Nanobody mutations against a Clostridiaceae acylphosphatase

The starting design is a 120-residue nanobody (VHH), modelled against the strands and an adjoining helical surface of acylphosphatase from a Clostridiaceae bacterium. All structures and binding outcomes here are computational estimates, and none has been measured. Numbering runs sequentially along each chain rather than following an antibody scheme.

Target sequence: MVRDFFIIKGYVQGVGFRYFVSYTAKLYDLTGWIKNCDDGSVQMEAQGKKDSLEEFINKIKIGNGFCEIEDIFINEIKPVKNERNFKIIY

Starting nanobody: QVQLQESGGGLVQAGGSLRLSCAASGSDFILGTTDWDRQAPGKQRELVATILTSYLISYADSVKGRFTISRDNAKNTVYLQMNSLKPEDTAVYYCNAKIYTPDRGIYDYWGQGTQVTVSS

Predicted complex (target, then binder):
């Protein structure tokens, strides 16, 4: 199990990005959370199998056709126990 | 403030090895995506290797199989292990990294560079 922290900058708010990411995370059996930040960026944490996270990162970098990622920050962090879902938080 | 410092450069014969280090120092920061670039005299700066995570790494074609990028999160240090060095690897090597701080967000930092010279 690997867990990553993400900060995503670009045209990523108001374009369905969080819903796209949440849906994609669930397809790859990832748990975690995603939120919009006041500075226009999106932050998230995602946890799962290493191969699933790799595919997930590649998929979200491509985007959903409406967002534009200018910059992505990823840092590996300590996994959490007993997390069962991927949720959008505020 | 946060600073990047490269080390490990030097003079080596062709076929030899060097390990470059890029150490981030400061307070209240997280080291993110880190690149090694190089610039030979009279040439444009060239991306050599990138590390996003321990499982998302890429290399320039000219160094694949010879160079290895790695990261030690406890030391906030990224390494470039350079093996089977060739004279054409002679350059100043720079690290640059995205660094997150709570007060500034994500900001790009560059080191001052370390000279690598490979003699034939």
């Amino acid at each position: 199990m690997v867990r990553d922290f993400f900060i995503i900058k670009g045209y990523v708010q108001g374009v369905g990005f969080r819903y796209f990411v949440s849906y994609t995370a669930k397809l790859y059996d990832l748990t975690g959370w995603i939120k919009n930040c006041d500075d226009g960026s999106v932050q998230m944490e995602a946890q799962g199998k290493k191969d699933s996270l790799e595919e997930f990162i590649n998929k979200i970098k491509i985007g959903n056709g409406f967002c534009e990622i200018e910059d992505i920050f990823i840092n590996e962090i300590k996994p959490v126990k007993n997390e069962r879902n991927f949720k959008i938080i505020y | 403030q946060v600073q990047l410092q490269e080390s490990g450069g030097g003079l080596v014969q062709a076929g030899g090895s060097l390990r470059l280090s890029c150490a981030a120092s400061g307070s209240d920061f997280i080291l993110g995506t880190t690149d090694w670039d190089r610039q030979a005299p009279g040439k444009q700066r060239e991306l050599v290797a990138t590390i996003l995570t321990s499982y998302l790494i890429s290399y320039a074609d000219s160094v694949k199989g010879r160079f290895t990028i790695s990261r030690d999160n406890a030391k906030n240090t990224v390494y470039l292990q350079m093996n089977s060095l060739k004279p054409e690897d002679t350059a100043v090597y720079y690290c640059n990294a995205k660094i997150y701080t709570p007060d500034r967000g994500i900001y790009d930092y560059w080191g001052q560079g370390t000279q690598v010279t490979v003699s034939s």

In CDR2, Y55 lies against target V2, K50, L53, E54 and I57 and hydrogen bonds to D4, while T53, S54 and L56 make contacts nearby. In CDR3, Y100 and I106 cover target I7 and F73, and K98 forms a salt bridge with target D71. CDR1 residue I30 meets target F73 and N75, and framework R71 hydrogen bonds to that asparagine. Each design below adds one mutation to the incumbent, the best design so far, and is compared with it.

L56I changes a CDR2 leucine that rests on the target's helical E54 and I57. The mutation is predicted to tighten the binder's hold, and this design becomes the incumbent. I56 keeps E54 but leaves I57. The binder's L31 backbone gains a hydrogen bond to target N75, Y55 trades target E54 for E76, and T53 eases away from target I74 and E76. The benefit may come from this resettling of the loops more than from isoleucine's own contacts.

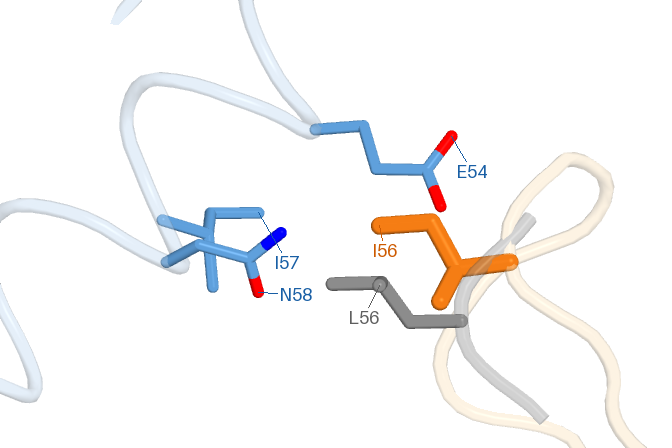
L56I beside target E54, I57 and N58, with the old side chain gray, the new one orange and target residues blue. Dashes in these pictures mark polar contacts in a single prediction; some don't hold up in repeat predictions, and the text doesn't count them.

Y100R replaces the CDR3 tyrosine lying on target I7 and F73. The variant is expected to lose affinity, so Y100 stays. Arginine keeps both contacts and also reaches target F5, but the binder loses the L31 hydrogen bond and the contact of I106 with target K9. A flexible, charged side chain probably suits this hydrophobic patch less well than a ring.

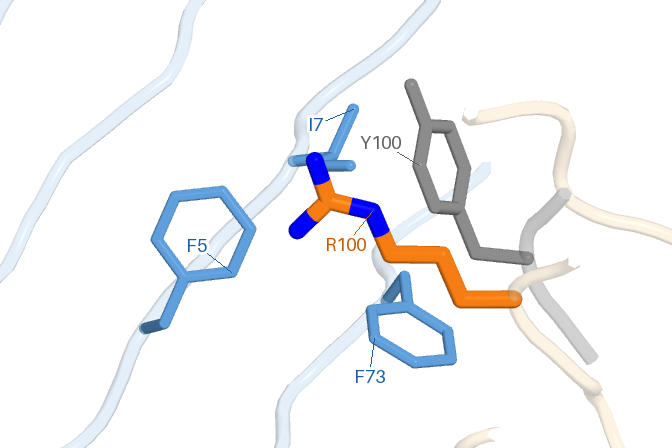
Y100R with target F5, I7 and F73.

Y55Q alters the CDR2 tyrosine, which in the incumbent touches target V2, K50, L53 and E76 and hydrogen bonds to D4. In the prediction, this is a large setback. No reliable binding pose emerges. Glutamine can form hydrogen bonds, but it presumably cannot replace the ring's broad contact surface.

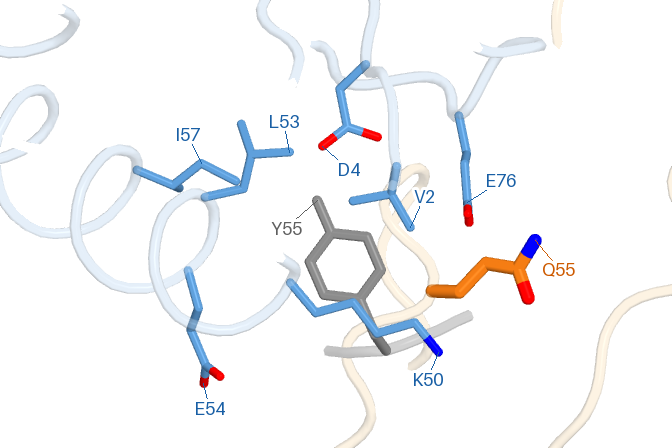
Y55Q laid onto the earlier design's pose, with target V2, D4, K50, L53 and E76.

Y55R puts a positive charge in place of the same tyrosine, beside target D4 and K50. The modelled hold is far looser than the incumbent's. The complex has no dependable arrangement, which suggests that a charge complementary to D4 does not make up for the missing ring.

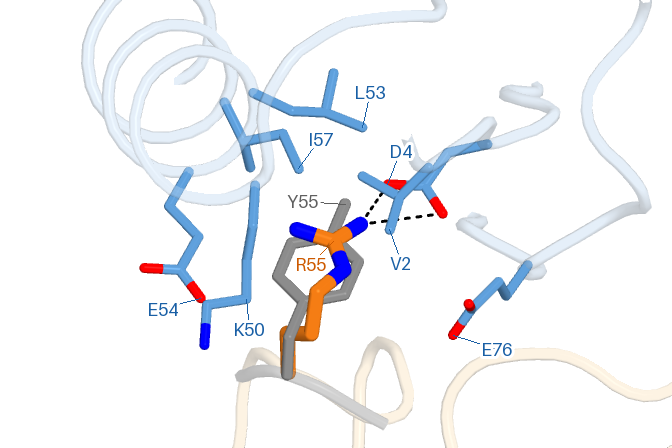
Y55R with target V2, D4, K50, L53 and E76.

T53H changes a CDR2 threonine that only grazes target D4, I74 and E76. The variant is predicted to lose much of its affinity. It cannot be placed on the target with confidence, perhaps because histidine is too bulky for this spot.

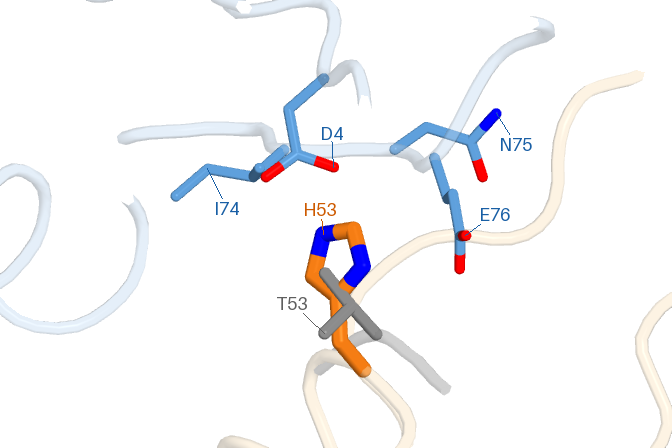
T53H with target D4, I74, N75 and E76.

T53S removes just a methyl group from that lightly touching threonine. The computed result is a major setback. Again the pose is uncertain, so bulk alone cannot explain the position's sensitivity. Threonine's branched shape may support the CDR2 conformation, though its sparse contacts do not show this.

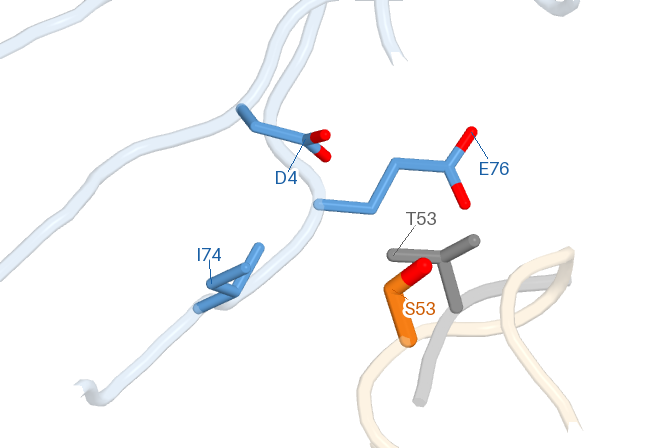
T53S with target D4, I74 and E76.

S54I replaces a CDR2 serine that hydrogen bonds to target E76 through both backbone and side chain. The predicted hold becomes much looser. No trustworthy pose is found. Isoleucine has no hydroxyl and would put a bulky hydrocarbon beside a carboxylate, likely disrupting this polar anchor.

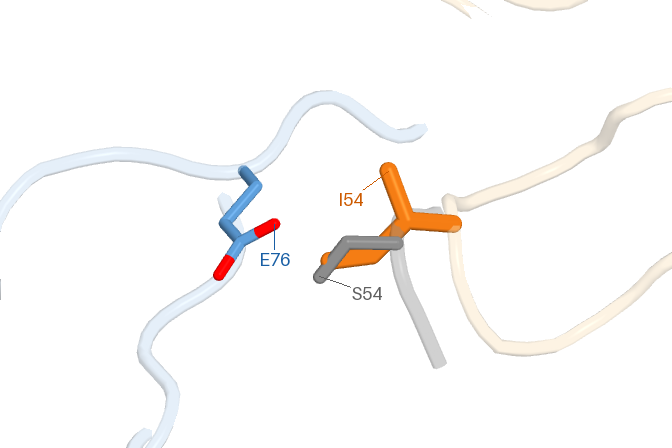
S54I with target E76.

Y55E substitutes an acid for the tyrosine that sits on target V2, K50 and L53 and bonds to D4. A large loss of affinity is expected. The binder finds no convincing placement. Besides lacking the ring, glutamate may be repelled by target D4 and E76.

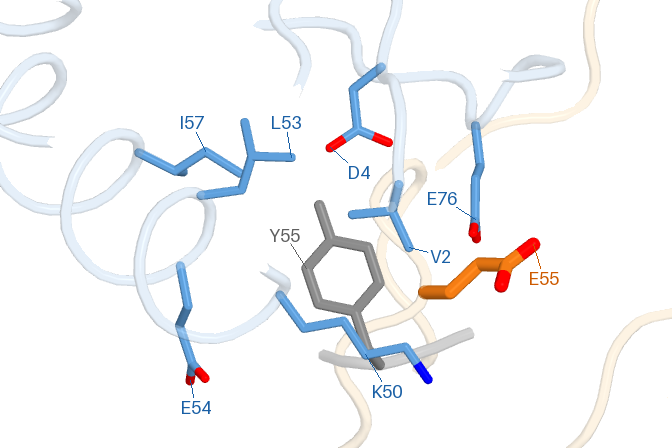
Y55E laid onto the earlier design's pose, with target V2, D4, K50, L53 and E76.

I106N changes the CDR3 isoleucine spanning target I7, K9 and F73. The prediction is a setback, and the incumbent still carries only L56I. Of those partners asparagine keeps just F73, and the binder's L31 hydrogen bond disappears. Renewed contacts from binder T53 and I56 evidently do not compensate. A short polar side chain probably leaves too much of this nonpolar surface uncovered.

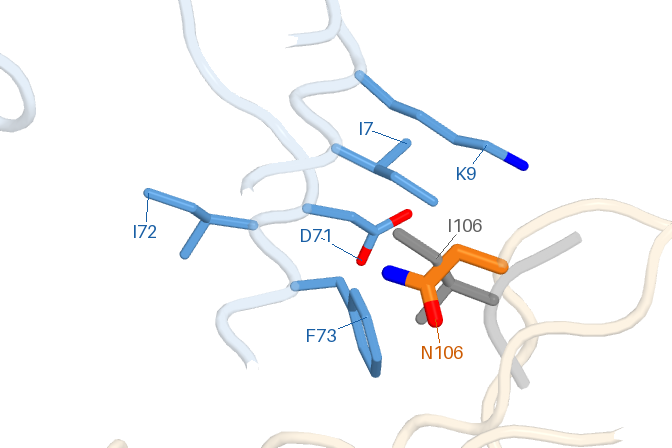
I106N with target I7, K9, D71, I72 and F73.

L52V shortens a CDR2 leucine that leans on target I74. The modelled hold is tighter, and the new incumbent carries L56I and L52V. Valine retains I74, while binder T53 now rests on target E76 and binder K98 reaches target F73. The smaller hydrophobic side chain may let the neighbouring loops seat more closely.

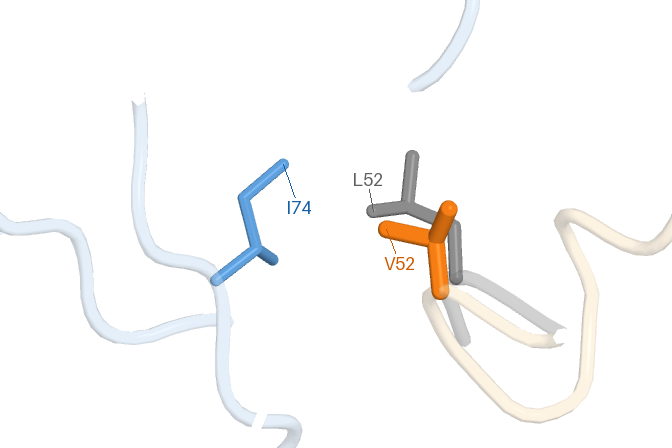
L52V with target I74.

I106F puts an aromatic ring in place of the isoleucine over target I7, K9 and F73. The variant is predicted to gain affinity, and I106F joins the incumbent. Phenylalanine keeps those partners, extends to target D71 and I72, and forms a backbone hydrogen bond to K9. The wider coverage apparently outweighs a new like-charge approach between binder D108 and target D71. Together with I106N, this suggests that the site favors a large nonpolar side chain.

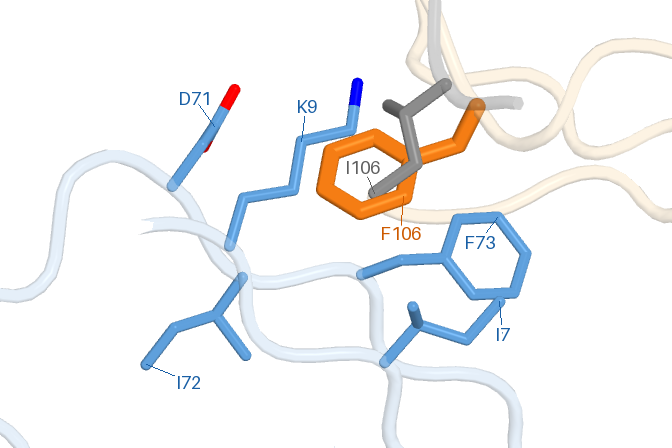
I106F with target I7, K9, D71, I72 and F73.

Y107A strips the ring from a CDR3 tyrosine that only brushes target K9. The computed change is about neutral, and the incumbent keeps Y107. Alanine makes no lasting contact with the target, so this ring seems to contribute little to the interface.

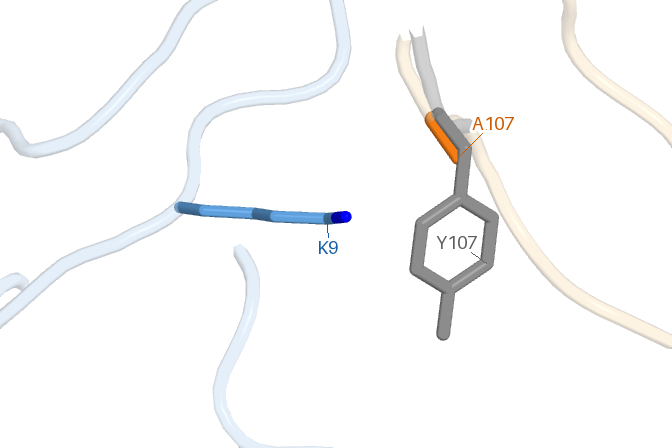
Y107A with target K9.

G32K adds a long, charged side chain to a CDR1 glycine in faint contact with target F73 and I74. The hold is predicted to be far looser. The model yields no credible pose. There may be no room for a side chain here, or the loop may need glycine's backbone freedom.

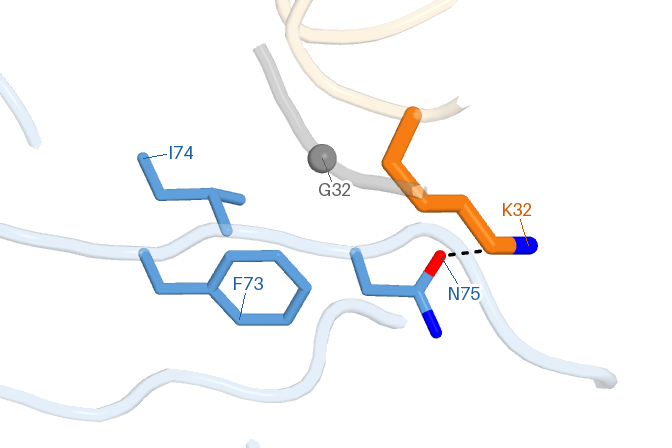
G32K with target F73, I74 and N75.

Y55R is now made on the incumbent carrying L52V, L56I and I106F, where the tyrosine still touches target V2, K50, L53 and E76 and bonds to D4. The variant is expected to lose a great deal of affinity. This time there is a pose to inspect: arginine forms a salt bridge with D4 and keeps V2 and K50, but gives up L53 and E76, while binder I56 leaves target E54. As with the other replacements here, the ring's fit appears to matter more than an added polar interaction.

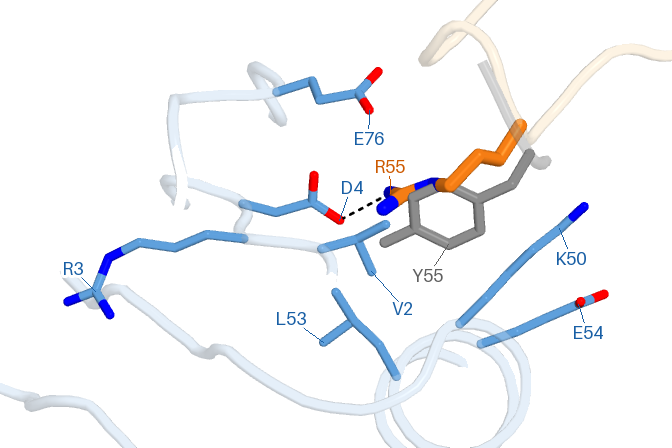
Y55R with target V2, D4, K50, L53, E54 and E76.

G32L places a hydrophobic side chain at the glycine skimming target F73 and I74. The predicted outcome is a severe setback. No pose can be assigned with confidence. Since leucine and lysine both fare badly, limited space or backbone geometry is a likelier cause than charge.

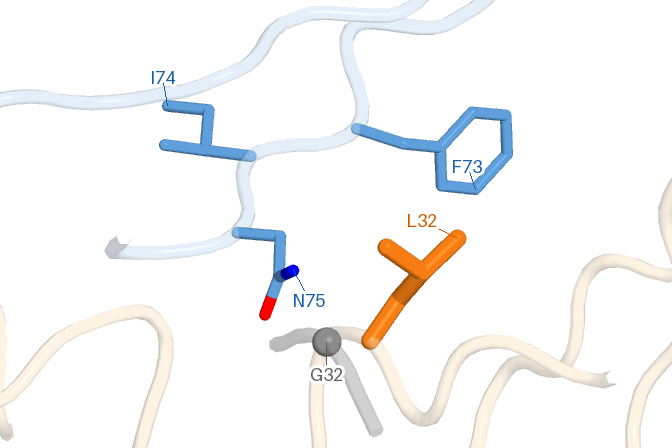
G32L with target F73, I74 and N75.

T53R replaces the threonine that now rests on target E76. The computed hold is much looser than the incumbent's. Despite the acidic partner nearby, no reliable complex results. Smaller, larger and charged replacements all do poorly, consistent with a need for threonine's particular shape.

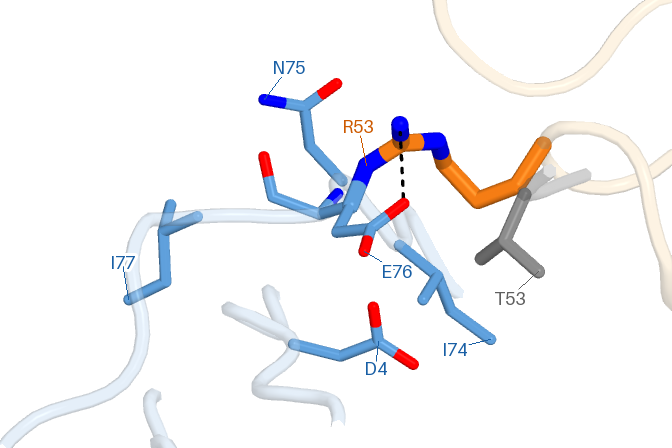
T53R with target D4, I74, N75, E76 and I77.

The best design overall carries L52V, L56I and I106F. It is predicted to bind far better than the start, although confidence in its modelled interface is only moderate.

Final nanobody: QVQLQESGGGLVQAGGSLRLSCAASGSDFILGTTDWDRQAPGKQRELVATIVTSYIISYADSVKGRFTISRDNAKNTVYLQMNSLKPEDTAVYYCNAKIYTPDRGFYDYWGQGTQVTVSS

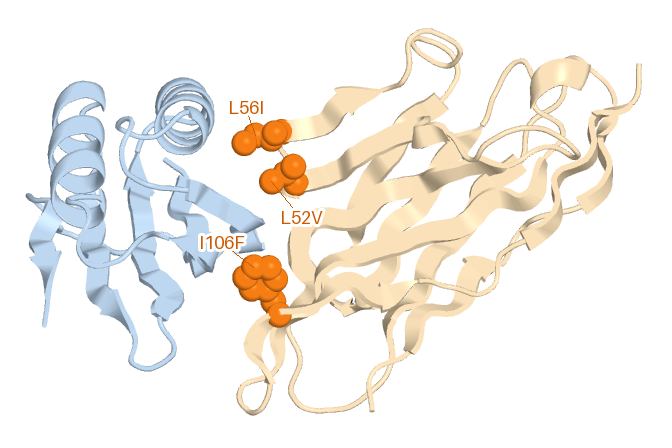
The final complex, with the target pale blue, the binder pale orange and side chains that differ from the start as orange spheres.

For this target, the predictions favor two aromatic contact regions. One is binder Y55, lying among target V2, K50 and L53 with a hydrogen bond to D4. The other is binder Y100 and F106, covering the strand surface around target I7 and F73. Polar links accompany them: binder S54 to target E76, the L31 backbone to target N75, and K98 to target D71, though only the serine is tested by mutation. In CDR2, the branched hydrophobic residues V52 and I56 are preferred to leucine, while the ring at binder position 107 appears dispensable.

The predictions argue against charged or polar replacements at binder positions 55, 100 and 106, even where a salt bridge forms, and against trading the S54 hydroxyl for hydrophobic bulk. They also favor keeping G32 and T53, which touch the target only lightly yet tolerate none of the substitutions tried.